Researcher: The target is a nucleotidyltransferase domain-containing protein from Coriobacteriia: MENTGIKQSVLESIVECARRHGLARVVLFGSRARGSHRPKSDIDLALAGGDQTRFVLDLEEEAPTLLRFDFVNLDGPASPELLARIQTDGKVLYEEAR

The starting antibody Fv, numbered sequentially along each chain, is: VH: EVQLQQSGPGLVKPSQTLSLTCAISGDSVSSSNVFWNWIRQSPSRGLEWLGRTVYLSQWLNDYAVSVKSRITINPDTSKNQFSLQLNSVTPEDTAVYYCARKEKPYSSGRPKSKTGVWGQGTMVTVSS VL: QAVVTQPASVSGSPGQSITISCTGTSSDVGSMDRASWYQQHPGKAPKLIIYEVSKRPSGISYRFSGSKSGNTASLTISGLQAEDEANYYCSSGPSLSSFGGGTKVTVL

Predicted starting complex, target first:
């Protein structure tokens, strides 16, 4: 959350969309999670559970940002190196309540 | 400037497939900052969103749960149009059908529409 | 069930102001933070008149204004005119996927 360069209104859009579409978890990763981003760096999101297609489409239409999103499906195939990096550097933006 | 022209039959028999086409002028169906929608309207249900298609590095579709098992929305870049197919129709599918263009509110370009662009509407009656 | 709820009808006399309410069913699914309003005259497609709660697209009369309080958005039409007689739909967001049931405005 801190030092990610992502506006609060965008973070709120991510969380709202995640809840609306029943995602289990949304994890910020990449340069913004590490704090090494440039002003125009992409917002890299790893997604688990839920209706990820609807999440992506609603977020792309609704989020109040000109920044690009990149998405990784944690329920699909991903390289062990990428998964390890997400686990090491990732910041959980949303996790479903039990 | 941007216009949507609908075409397709106004009468469809029960159990058949409803097919409508929305032709686009002044924009491209493959524009990455635009969502292409189908909406229908009846007295009993009001405005009902059916689904959308968009090009985001690939074609993506999103359909309303109520029709998801019966609906297909297809873009056609060569004809610059997008279509609606709704299978196995019943009289409950009787409605005015609209296609609609929705620009992302946050994009790098200037918006091509100020109040939105909708097709003229097609009354479809499902009856034997 | 609609994501948002609005009254079936509202009426007013020429020159008066009327207000149409639109309440989201929950703050998660029906949040009004990005509410939109559409006007539809008989036989015509809906037209966007308010977006992001209170913003007017270019070409829309300043007589139309929007606001919200809590999870209820409001559309106010001031200086009511005969041409304002139409159906008005709210939506909880910028997408076209969450229309309310519509409100018929009658000018007396």

How does it sit?

Modeller: Mainly against the target helix from Thr53 to Glu62. Heavy CDR-H2 covers target Leu57, with heavy Arg52 forming salt bridges to target Asp58 and Glu61, while CDR-H3 reaches the following loop. Every structure and effect here is computed rather than measured, with outcomes resting on how a structure prediction model scores the interface.

Researcher: What about heavy phenylalanine 35 to tyrosine, heavy serine 107 to aspartate and light serine 95 to threonine?

Modeller: Phe35 rests against target Glu60 and Glu61, Ser107 grazes target Leu66, and Ser95 grazes target Glu61 and Glu62. The design is far inferior by the score. It has no reliable placement, so contacts cannot explain why.

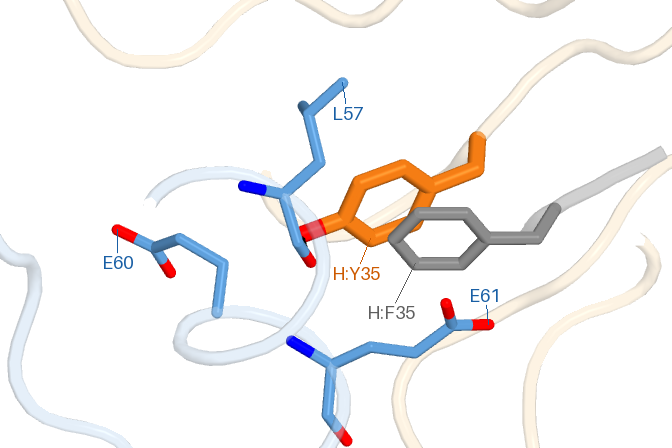
Heavy phenylalanine 35 to tyrosine near target Leu57, Glu60 and Glu61, with the old side chain gray, the new orange and the target blue. Here and below, any dashes link polar atoms that lie close in one sampled model; the description keeps to bonds found in a majority of the models.

Researcher: And heavy glutamate 103 to threonine, heavy proline 105 to valine and light serine 97 to lysine?

Modeller: Only Pro105 touches the target, lightly, at Glu61. These substitutions are predicted to improve binding and enter the parent sequence. Light Lys97 pairs with target Asp58 and heavy Lys102 with target Glu61, although heavy Lys104 loses its salt bridge to target Glu60. Thr103 and Val105 make no lasting contact. A more positive binder plausibly suits this acidic helix.

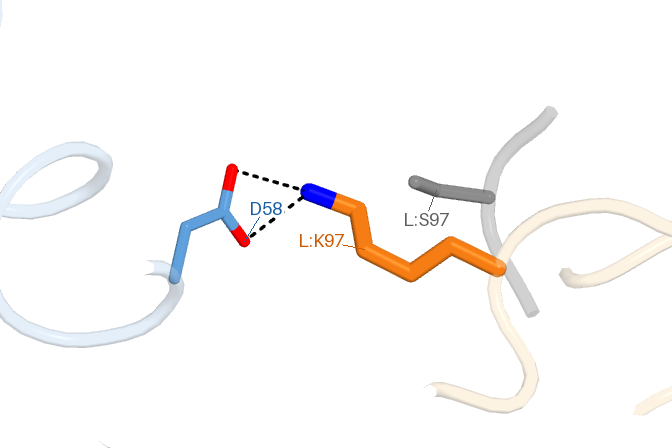
Light serine 97 to lysine beside target Asp58.

Researcher: Heavy lysine 102 to valine with heavy tyrosine 106 to asparagine?

Modeller: Lys102 has that salt bridge. Tyr106 lies along target Pro64, Thr65 and Leu66, hydrogen bonding to target Lys7 and the Pro64 backbone. The modelled interface deteriorates sharply. The pose shifts, Val102 only brushes target Glu61 and Asn106 loses contact, so either loss could be responsible.

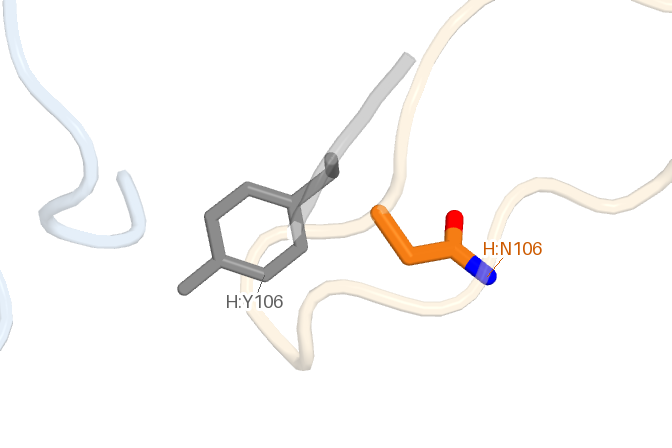
Heavy tyrosine 106 to asparagine, with the parent laid onto the variant's pose.

Researcher: What of heavy serine 108 to proline with light serine 95 to threonine?

Modeller: Ser108 skims target Leu66, and Ser95 skims target Glu61 and Glu62. The pair is predicted to stabilize the complex and is carried forward. Both now press against those same residues, probably filling small gaps. Evidently Thr95, also in the first design, can be accommodated.

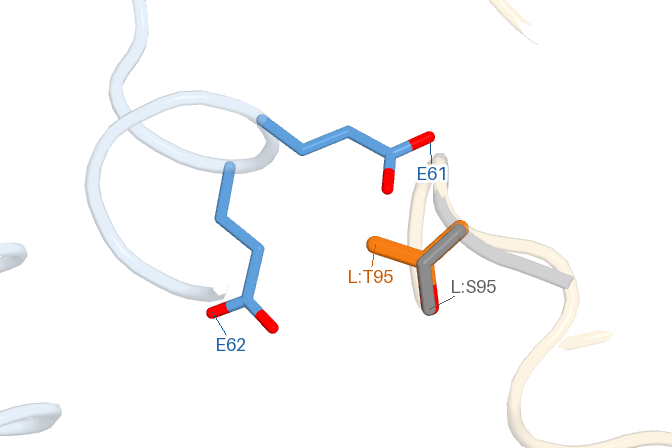
Light serine 95 to threonine beside target Glu61 and Glu62.

Researcher: Heavy asparagine 33 to aspartate, arginine 52 to valine and asparagine 61 to phenylalanine?

Modeller: Asn33 hydrogen bonds to target Glu60, Arg52 bridges target Asp58 and Glu61, and Asn61 grazes target Thr53 and Leu57. This is expected to reduce affinity. Val52 loses contact, Phe61 adds none, and Asp33 pairs with target Arg68 but sits near target Glu60. Poorer charge matching is a likely cause.

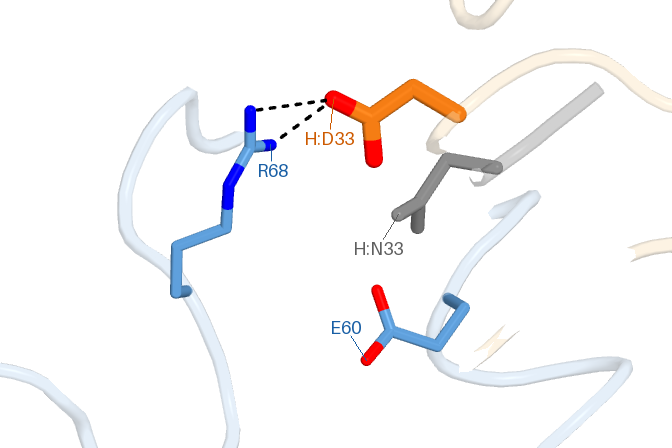
Heavy asparagine 33 to aspartate near target Glu60 and Arg68.

Researcher: How about heavy leucine 60 to valine and lysine 104 to isoleucine?

Modeller: Leu60 covers target Thr53 and Leu57. Lys104 lies against target Glu61 and hydrogen bonds to the backbone of target Glu60, Ala63 and Thr65. The substitutions are predicted to impair binding severely. No dependable pose emerges, though isoleucine's side chain certainly cannot donate those bonds.

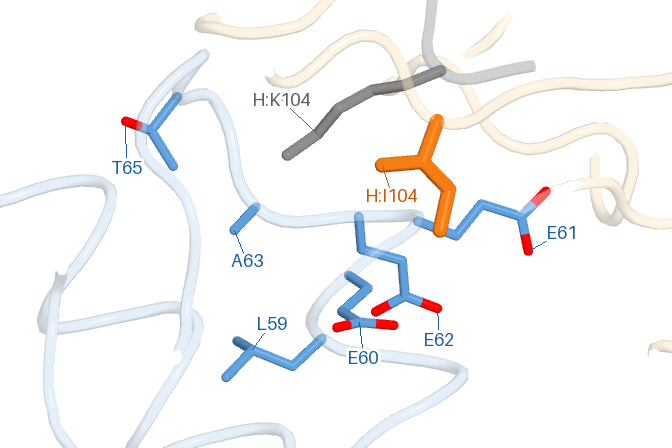
Heavy lysine 104 to isoleucine near target Glu60, Ala63 and Thr65.

Researcher: Heavy phenylalanine 35 to leucine, light proline 94 to glutamate and light threonine 95 to leucine?

Modeller: Phe35 meets target Glu60 and Glu61, Pro94 target Glu62, and Thr95 target Glu61 and Glu62. By the score, this design is greatly inferior. Its placement is uncertain, so repulsion between light Glu94 and the acidic helix is only a guess.

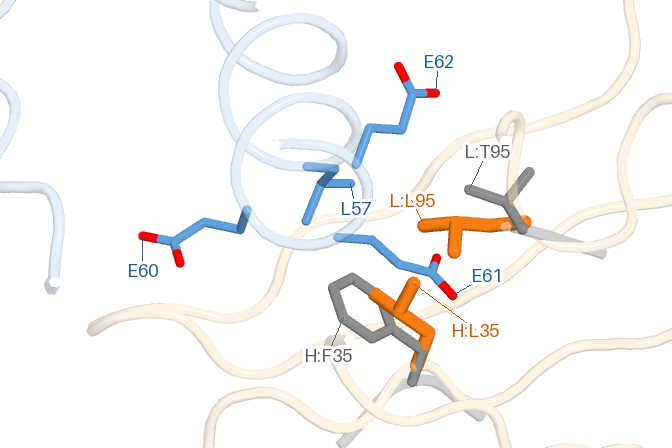
Light threonine 95 to leucine and heavy phenylalanine 35 to leucine, overlaid on the parent's pose near target Leu57 and Glu60 to Glu62.

Researcher: And heavy valine 54 to alanine with glycine 116 to valine?

Modeller: Val54 leans on target Leu57, while Gly116 has no regular contact. The modelled interface improves, giving a new parent sequence. Ala54 only skims target Leu57, but heavy Phe35 now reaches it and heavy Leu60 gains target Val56, while heavy Asn33 loses its hydrogen bond. Alanine may let its neighbours settle closer, although Val116 could contribute indirectly.

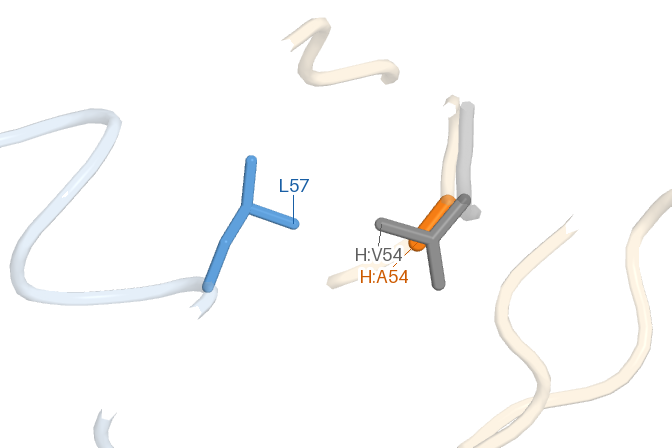
Heavy valine 54 to alanine beside target Leu57.

Researcher: Heavy leucine 60 to phenylalanine, heavy tyrosine 106 to leucine and light proline 94 to alanine?

Modeller: Leu60 covers target Thr53, Val56 and Leu57, Tyr106 spans target Pro64 to Leu66 and bonds to target Lys7, and Pro94 meets target Glu62. A large drop in affinity is expected. Phe60 and Ala94 keep their partners, but Leu106 retains only target Pro64, suggesting the tyrosine's ring and hydroxyl matter.

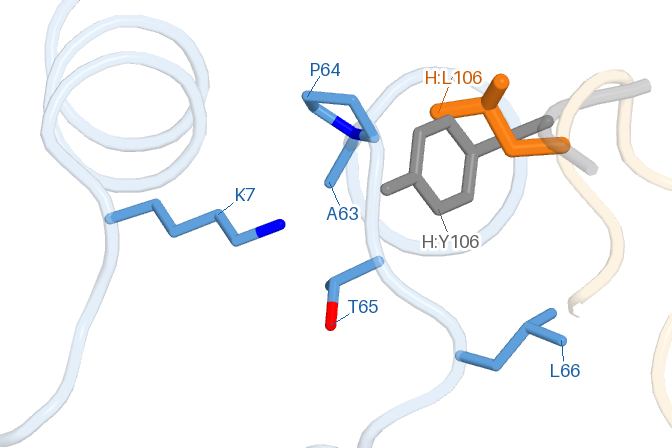
Heavy tyrosine 106 to leucine near target Lys7 and Ala63 to Leu66.

Researcher: What about heavy threonine 103 to proline and lysine 104 to serine?

Modeller: Thr103 brushes target Glu61, and Lys104 makes its backbone hydrogen bonds. These are predicted to destabilize the complex greatly. Pro103 loses contact and Ser104 merely grazes target Glu60 and Glu61. Serine is probably too short to reach the backbone carbonyls, and proline may also distort the loop.

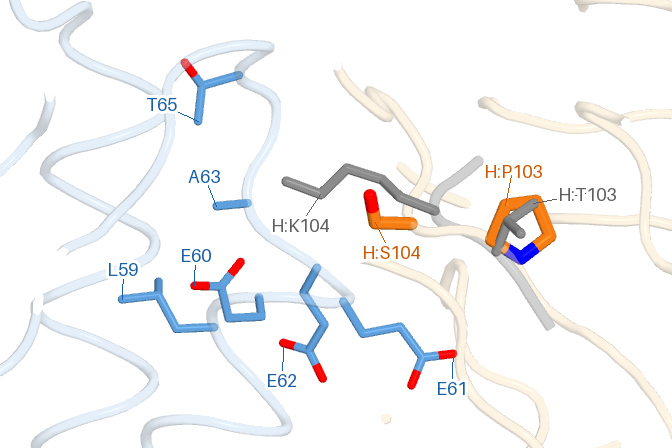
Heavy lysine 104 to serine and threonine 103 to proline near target Leu59 to Ala63 and Thr65.

Researcher: Heavy asparagine 33 to tyrosine with leucine 60 to phenylalanine?

Modeller: Asn33 now just skims target Glu60 and Arg68, and Leu60 covers target Thr53, Val56 and Leu57. The design is inferior by the score. Tyr33 makes fuller contact and Phe60 keeps the same partners, so the contacts leave this unexplained.

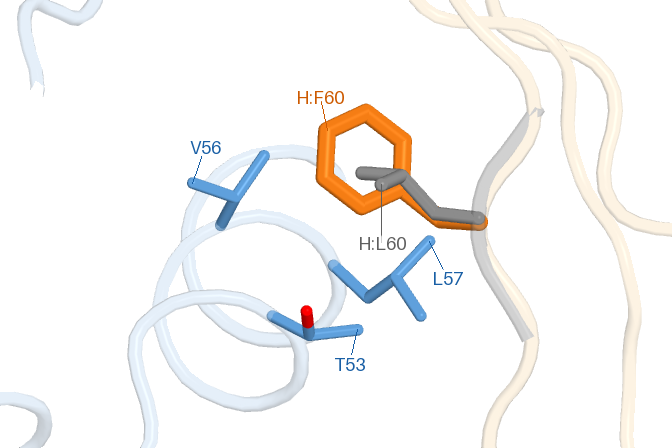
Heavy leucine 60 to phenylalanine beside target Thr53, Val56 and Leu57.

Researcher: And heavy leucine 56 to phenylalanine with light arginine 34 to serine?

Modeller: Leu56 rests on target Leu57 and Glu60, and Arg34 hydrogen bonds to the target Glu62 backbone. Predicted binding is essentially unchanged, and the parent sequence stays. Phe56 keeps both contacts while Ser34 has none, so that bond may be dispensable, unless the effects cancel.

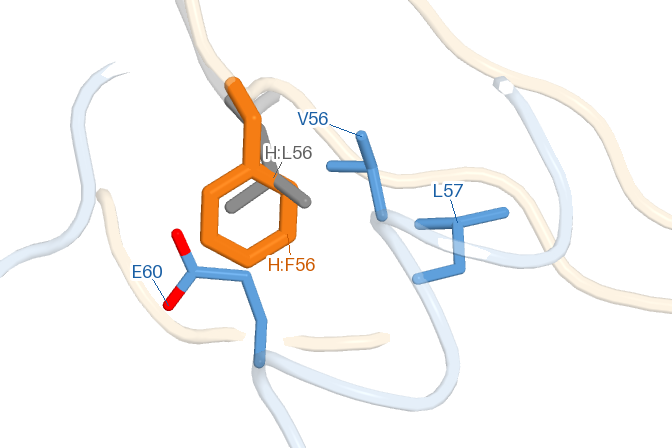
Heavy leucine 56 to phenylalanine near target Val56, Leu57 and Glu60.

Researcher: Heavy serine 32 to leucine, leucine 60 to proline and tyrosine 106 to aspartate?

Modeller: Ser32 grazes target Arg68, Leu60 covers its helical patch, and Tyr106 holds the target's loop and Lys7. The modelled interface deteriorates. Leu32 adds nothing, Pro60 keeps only target Leu57, and Asp106 loses contact. Less buried surface probably contributes.

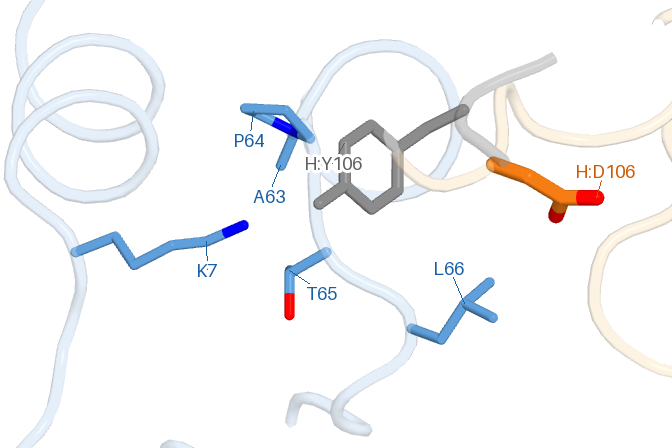
Heavy tyrosine 106 to aspartate near target Lys7 and Ala63 to Leu66.

Researcher: Heavy phenylalanine 35 to tyrosine, alanine 54 to phenylalanine and lysine 104 to valine?

Modeller: Phe35 contacts target Leu57, Glu60 and Glu61, Ala54 skims target Leu57, and Lys104 grips the target backbone. This is predicted to impair binding badly. The pose changes, with Phe54 against target Leu57 and Tyr35 and Val104 making only glancing contact. Crowding or the lost hydrogen bonds could explain it.

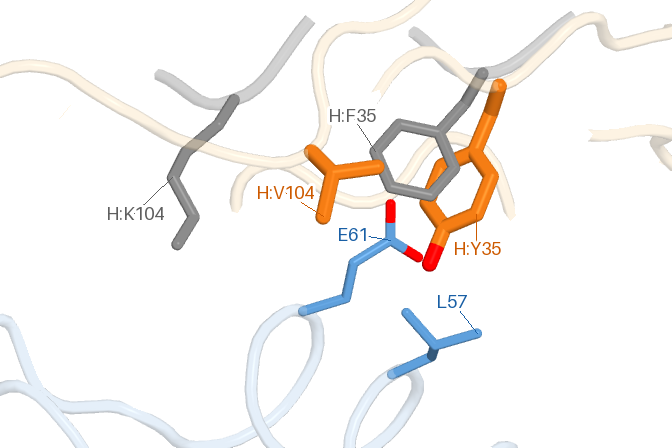
Heavy lysine 104 to valine and phenylalanine 35 to tyrosine near target Leu57 and Glu61, with the parent laid onto the variant's pose.

Researcher: What of heavy arginine 52 to glycine, alanine 54 to glycine and lysine 102 to arginine?

Modeller: Arg52 bridges target Asp58 and Glu61, Ala54 skims target Leu57, and Lys102 pairs with target Glu61. The design is far inferior by the score. Without a trustworthy pose, I can only suspect lost salt bridges and a looser CDR-H2.

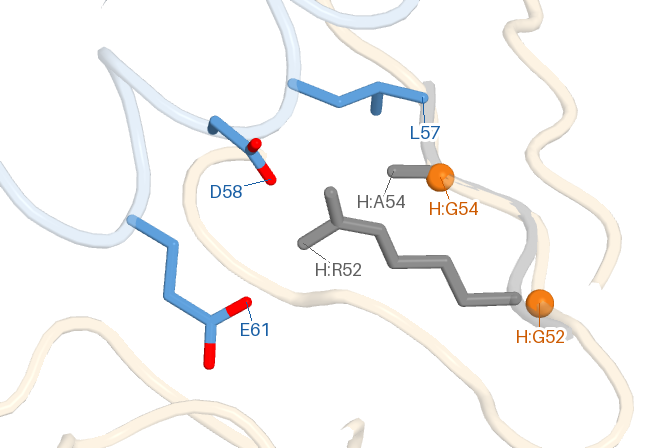
Heavy arginine 52 to glycine and alanine 54 to glycine, overlaid on the parent's pose near target Leu57, Asp58 and Glu61.

Researcher: Which design is best overall?

Modeller: The one with heavy Ala54, Thr103, Val105, Pro108 and Val116, plus light Thr95 and Lys97. It is far superior to the start by the score, with a confidently predicted interface: VH: EVQLQQSGPGLVKPSQTLSLTCAISGDSVSSSNVFWNWIRQSPSRGLEWLGRTAYLSQWLNDYAVSVKSRITINPDTSKNQFSLQLNSVTPEDTAVYYCARKTKVYSPGRPKSKTVVWGQGTMVTVSS VL: QAVVTQPASVSGSPGQSITISCTGTSSDVGSMDRASWYQQHPGKAPKLIIYEVSKRPSGISYRFSGSKSGNTASLTISGLQAEDEANYYCSSGPTLKSFGGGTKVTVL

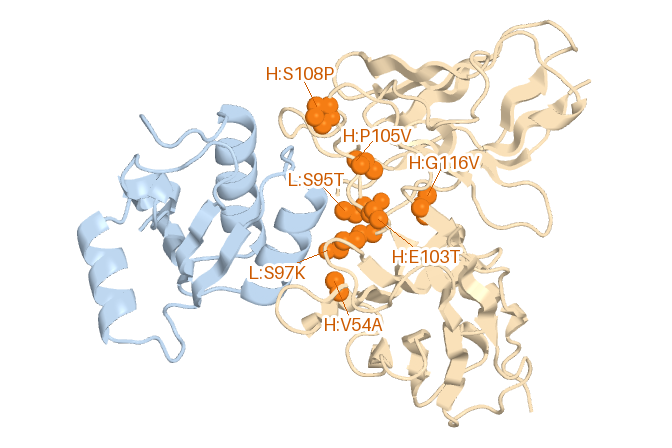
The final complex, with the target pale blue, the binder pale orange and side chains differing from the start as orange spheres.

Researcher: What does this target want from a binder?

Modeller: The predictions favor positive side chains facing target Asp58 and Glu61, supplied by heavy Arg52, heavy Lys102 and light Lys97. Around target Leu57 they favor hydrophobic cover from heavy Phe35, Leu56 and Leu60, with a small residue at heavy 54. The target's loop suits a long hydrogen bond donor at heavy 104, tyrosine at heavy 106 and proline at heavy 108, while compact light Pro94 and Thr95 fit against target Glu62.

They disfavor replacing heavy Phe35, Arg52, Leu60, Lys104 or Tyr106, or adding negative charge near the helix. Because substitutions always come in groups, each individual preference remains an inference.